The target is an antibiotic biosynthesis monooxygenase from Wenzhouxiangella sp. XN24, possibly just one domain of it: MFGLLGKIIALHGKREALARVLIDGVGGMPGCLSYIVAYDLQDEDALWVTEVWENKESHEASLSVPSVQDAISEGRSLIWTFGERFETTPVGGTVSARLRKAIRKDGPGETAVPMFTPR

The starting antibody Fv: VH: QVQLVESGPALVKPTQTLTLTCSFSGFSFSTSRVAVSWIRQPPGKALEWLALIEYDDSKLYSSSLKTRLTISKDTSKSQVVLTMTNMDPVDTATYYCARSRRRPGVPGPGLDLWGRGTLVTVSS VL: QPVLTQPPSASGTPGQRVTISCSGSSSKFLLAFISWYQQVPGTAPKLLIYGDSNRASGVPDRFSGSKSATSASLAISGLQSEDEADYYCAAQDPSSNDAWVFGGGTKLTVL

A model of the two together, with the target as the first chain:
């Protein structure tokens, strides 16, 4: 397994739009096991992306997929720059169905997204 | 007036530690979302980025040099300090500090303000 | 890490248009934001272009930048003798913590 942790700094006021593009456009690609976007608590323009892939080759291959390139081009207009980047070797973990509901905004006026917070 | 000024030794012996200071005026980390970078240029050669420090104390280092570099800032003195260990004659270069800042509505950073540079010669 | 490749030299006559290329060796060049710097010999570099195509404050509109998925270009129209300088492209390496990677530079001669 191949892991990434990266900081992205959005243009001022564009962090929410950037998060939406990343979640909708990159998560769920073949070989992507986890793709979590989180806001930085100190910098209102910064977010973090935690990724887990089957292998580094699956991650590299996804960058060449036309739909991913389209999402990158759309998200690129919302990015100021990239911050710190870390590669990891994931050794295990769990993801609950509650996180998937927190990412999805289903139904009009339905439940404001409850933040999934690890205990 | 908005400016950056590098200071430090002109001559360093091999194996010594280089300490450079970037003093800036006309802006501050507390009122601007800026990053300050160090860049060097060996005589007659290309520019090489070394490190940066952001207003929130986040730091990035050149992947090829990171074991030799430490960057820090003193916000109250408007200074950024670079330390480079184990100097070698190949590290002879003009050393610059330069600023980048977030601009509304425009993707991508630029180093929009540079100091005049300081020449550091590493020789026995 | 990606290498930014520039021609080592370029030339033109006053009034002409000159372009300087900057190409990346990595498939991640699409993600890069390109900036361009002018360096007159003996002086510090000066920002010309950032975010691929945006002119820095005080830069004449005869300087322009463009970018594709695999390369970037600086164009100088109405070439003047004062444009004789070294020109550098730069970008972040999104696959590492290198915030700035510079090209090798292009020496522009005005004939």

The site took in strand residues K7, I9, A10 and W80 to R85, loop residues including L11, D43, D45 and I79, and a helical flank including L63, I72 and R76. Binder residues are marked VH or VL, target residues have no prefix, and numbering is sequential along each chain. Every structure here was predicted, and every binding outcome was inferred from those structures without any measurement.

The first candidate, VH L60K in CDR-H2, was predicted to weaken binding greatly. The leucine had rested against E84, and with lysine the model could not place the antibody reliably. Lysine might look like a natural partner for glutamate, but the useful contact was probably nonpolar packing on the carbon portion of that side chain.

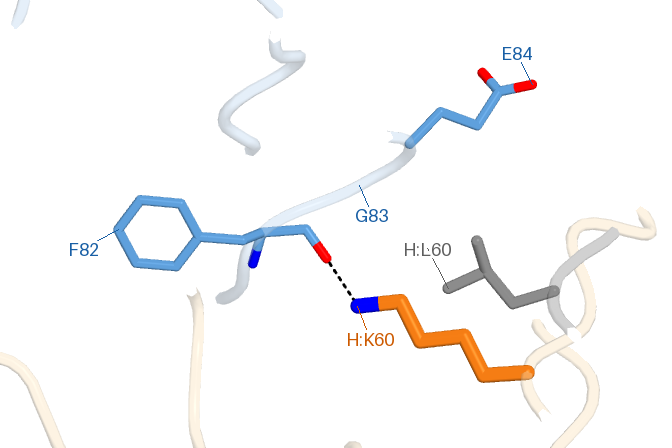
VH L60K beside F82, G83 and E84, with the old side chain gray, the new one orange and target residues blue. The close-ups each come from a single predicted structure, whose polar contacts are dashed; the text goes by what most predictions agree on, which may be fewer bonds.

VL F33M in CDR-L1 left predicted binding about the same. Phenylalanine had lain against R76 and I79, whereas methionine touched I79 and F82. The pose shifted, giving VH R101 and VH R102 hydrogen bonds along W80 to F82 while polar contacts with K7, D43 and E44 were lost. These changes may have offset each other.

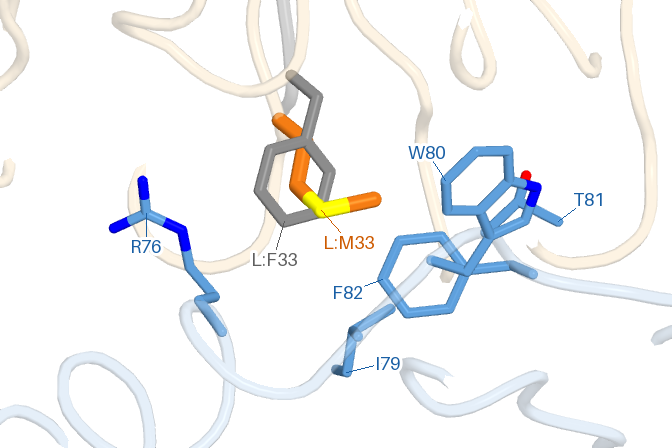
VL F33M with R76 and the stretch from I79 to F82.

With VH P109D in CDR-H3, the Fv was less likely to bind, by the model. Proline had covered W80 and T81, but aspartate reached only W80. VL Q92 also lost its hold on F82, and VH R102 left I9. Replacing a rigid ring with a charge beside tryptophan plausibly harmed both loop shape and packing.

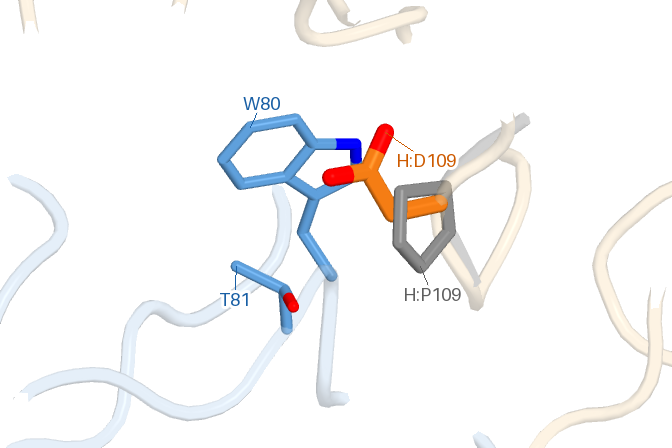
VH P109D next to W80 and T81.

VL A32F in CDR-L1 was predicted to weaken binding. Both residues hydrogen-bonded to R76 through their backbone, and the added ring found nothing to pack against on the target. The contacts do not explain the decline.

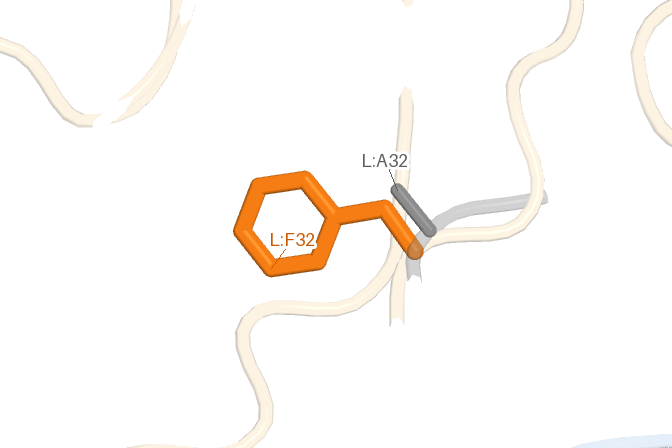
VL A32F, with no target residue near enough to be drawn.

For VH G108K in CDR-H3, the model gave a lower likelihood of binding. Glycine had formed a backbone-to-backbone hydrogen bond with W80, while lysine made no consistent target contact. The pose moved, and VH R33 in CDR-H1 lost its salt bridges to D43, E44 and D45. This close backbone approach probably depended on glycine's small size or conformational freedom.

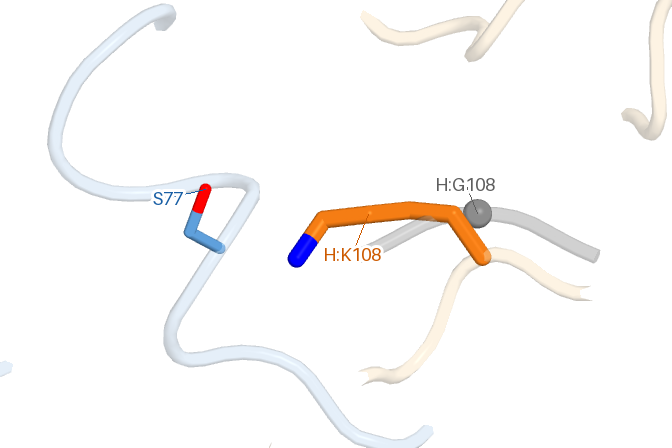
VH G108K near S77, with the old binder superimposed on the new pose.

VL L31I in CDR-L1 made no appreciable difference to predicted binding. Leucine had touched I72 and F82, and isoleucine kept I72 while exchanging F82 for P118. A new backbone hydrogen bond from VL P94 to R85 brought no evident benefit. Either hydrophobic isomer seemed to fit.

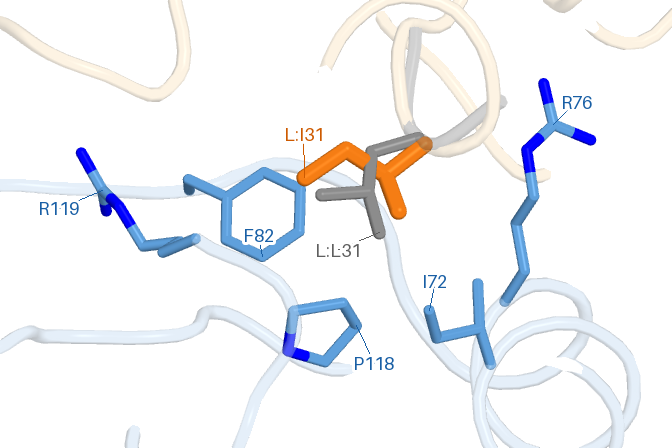
VL L31I with I72, R76, F82, P118 and R119.

VL F33V made the Fv far less likely to bind, by the model. In place of the ring's packing on R76 and I79, there was no dependable pose to inspect. Since methionine had been tolerated, this position probably needed a nonpolar side chain with more reach than valine.

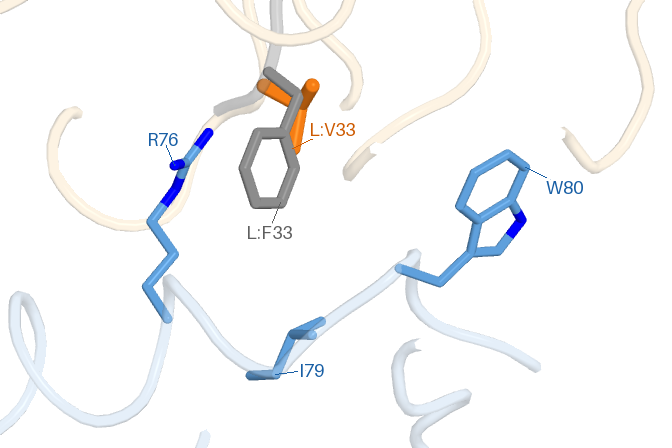
VL F33V near R76, I79 and W80.

The next candidate paired VH R101Y with VH R102G in CDR-H3 and was predicted to weaken binding sharply. VH R101 had only grazed W80, but VH R102 had packed against I9 and W80 and formed salt bridges with D43 and D45. No trustworthy complex emerged. Losing VH R102 was the likelier cause, although the mutations were not tested separately.

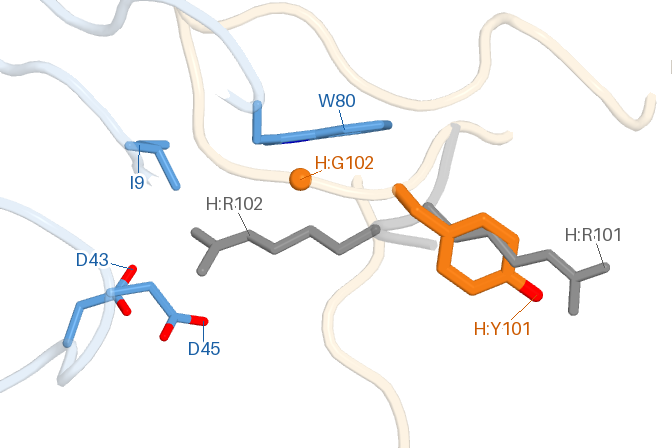
VH R101Y and VH R102G superimposed on the earlier design's pose, with I9, D43, D45 and W80.

Predicted binding was essentially unchanged by VH V106L in CDR-H3. Both side chains merely brushed L11 and W80, so the extra carbon added no real packing. Its neighbor VH P107 lost contact with S77 at no apparent cost. The starting Fv remained the best design so far.

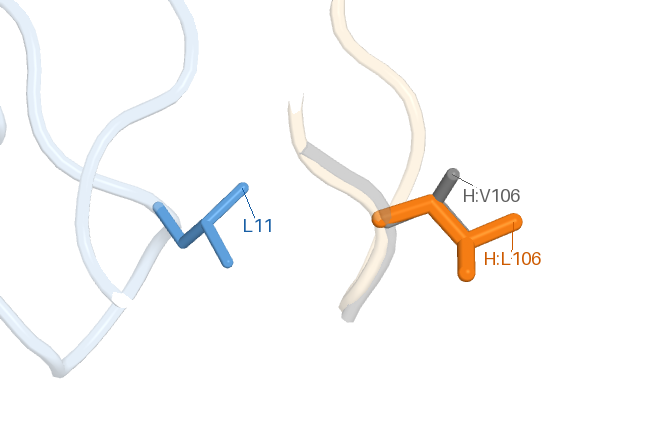
VH V106L near L11.

VL L30F in CDR-L1 was predicted to strengthen binding, and this candidate became the best design so far. Like leucine, phenylalanine packed against I72 and kept a backbone hydrogen bond to R76, although VL S95 lost its bond to R85. The broader ring may have covered the helix better, but no new contact accounted for the gain.

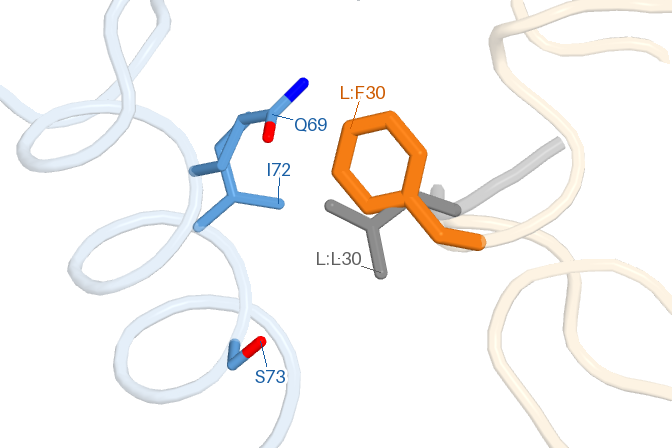
VL L30F alongside Q69, I72 and S73.

Adding VL Q92N in CDR-L3 made the Fv more likely to bind, by the model, and the mutation was kept. Glutamine had hydrogen-bonded to T81 and the F82 backbone and packed against F82, whereas the shorter asparagine only skimmed them. VH L60 gained packing on G83, and VH R33 lost its salt bridge to D43. The smaller amide may have let the strand settle differently, but the contacts give no clear explanation.

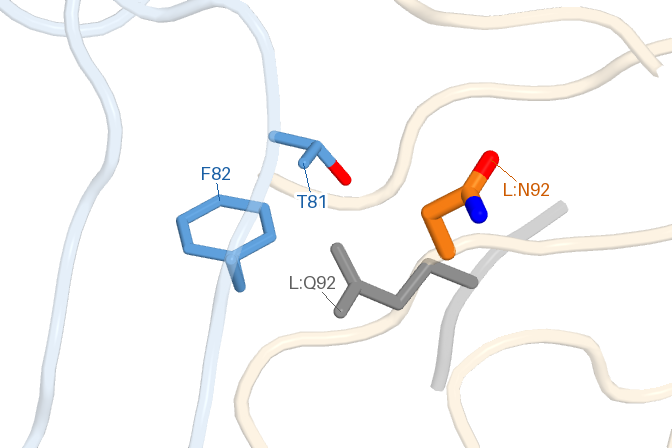
VL Q92N beside T81 and F82.

VH E54F in CDR-H2, together with VL L31I, was predicted to strengthen binding further, so both were carried forward. The glutamate had sat close to the similarly charged D43. Phenylalanine removed that pairing and packed against I9, T81 and G83. VH Y55 gained packing on I9 and D43, and VH R33 recovered its salt bridge to D43, while the bridges from VH R33 to E44 and VH R102 to D43 were lost.

VL I31 kept the I72 contact and the backbone bond to R76 but no longer packed on R76. Because VL L31I had been neutral earlier, VH E54F probably supplied the gain by exchanging repulsion for packing, though it was never tried alone.

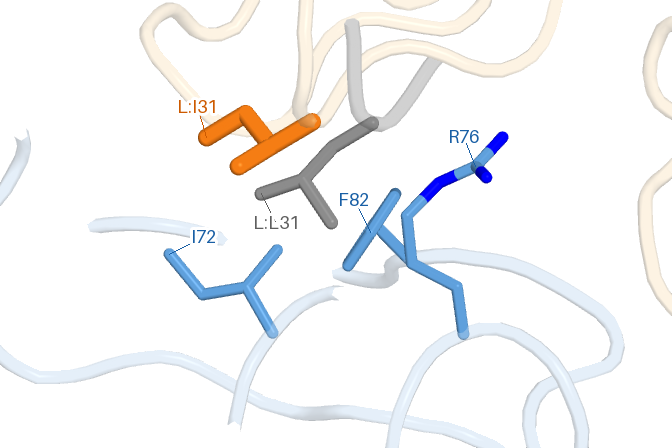
VL L31I with I72, R76 and F82.

VH R102K in CDR-H3 left the Fv about as likely to bind, by the model, and was not kept. Lysine preserved arginine's salt bridge to D45, hydrogen bond to the A10 backbone and packing on L11 and W80, while giving up packing on H12 and D45. A long, positively charged side chain appeared to be enough.

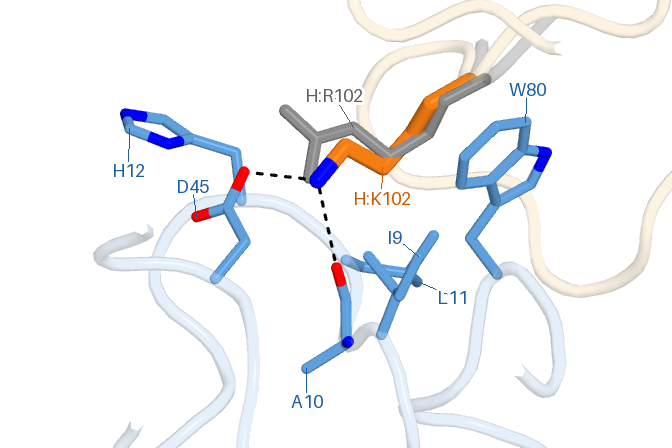
VH R102K among I9, A10, L11, H12, D45 and W80.

With VL I31T in CDR-L1, predicted binding held roughly level. Threonine retained the I72 packing and the backbone bond to R76, although VH P109 lost contact with W80. The position evidently tolerated a smaller, partly polar residue, but the best design so far kept its isoleucine.

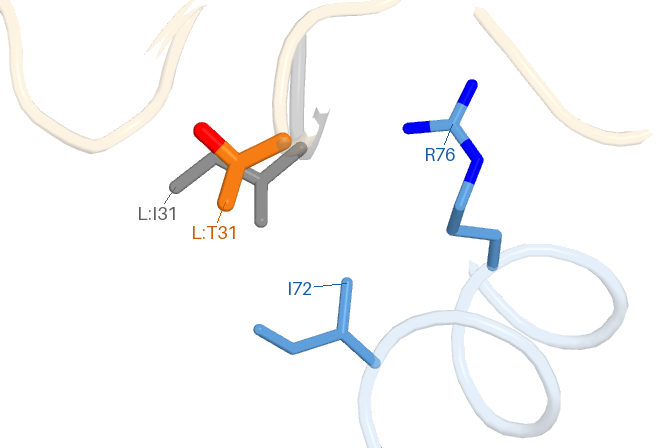
VL I31T next to I72 and R76.

Combining VH D56N in CDR-H2 with VH R102K produced no clear change in predicted binding, and neither was adopted. Aspartate had formed a salt bridge with K7 while lying close to the negative D43. Asparagine gave up that bridge but hydrogen-bonded to and packed against D43, and the lysine behaved as before. VH S58 gained hydrogen bonds to K7 and E84, while VH R33 lost its bridge to D43. Lost attraction and relieved repulsion may have balanced out.

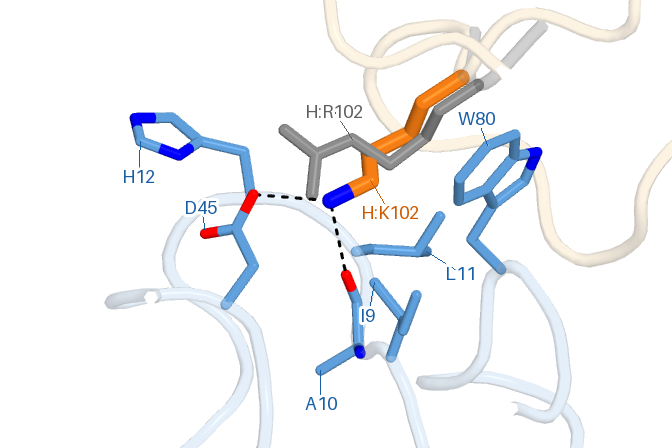
VH R102K with I9, A10, L11, H12, D45 and W80.

The best design overall carried VH E54F, VL L30F, VL L31I and VL Q92N. It had a confidently modelled interface and was predicted to be far more likely to bind than the starting Fv: VH: QVQLVESGPALVKPTQTLTLTCSFSGFSFSTSRVAVSWIRQPPGKALEWLALIFYDDSKLYSSSLKTRLTISKDTSKSQVVLTMTNMDPVDTATYYCARSRRRPGVPGPGLDLWGRGTLVTVSS VL: QPVLTQPPSASGTPGQRVTISCSGSSSKFFIAFISWYQQVPGTAPKLLIYGDSNRASGVPDRFSGSKSATSASLAISGLQSEDEADYYCAANDPSSNDAWVFGGGTKLTVL

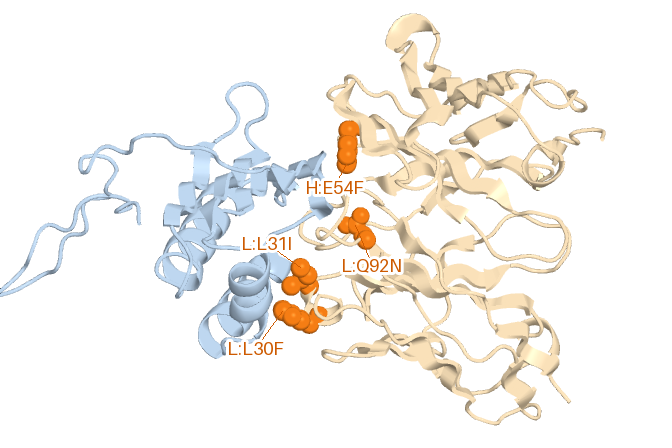
The final complex, with the target pale blue, the binder pale orange and side chains that differ from the start shown as orange spheres.

For this target, the predictions favor nonpolar packing on the strands and helix, with positive charge facing the acidic loop. That means phenylalanine at VH 54 over I9, T81 and G83, leucine at VH 60 against G83 and E84, phenylalanine at VL 30 against Q69 and I72, and a long hydrophobic residue at VL 33 by I79 and F82. VH R33 and an arginine or lysine at VH 102 complement the D43 and D45 patch.

The predictions also favor keeping VH G108 and VH P109 along W80, a small VL 32, and the shorter amide at VL 92, which hydrogen-bonded to T81 in the final model. The R76 contacts from the CDR-L1 backbone and VL D52 were present in both the starting and final designs, while VL 31 and VH 106 allowed some variation. They argue against lysine at VH 60 or VH 108, aspartate at VH 109, valine at VL 33, removing both CDR-H3 arginines at 101 and 102 together, and probably an acidic VH 54 beside D43.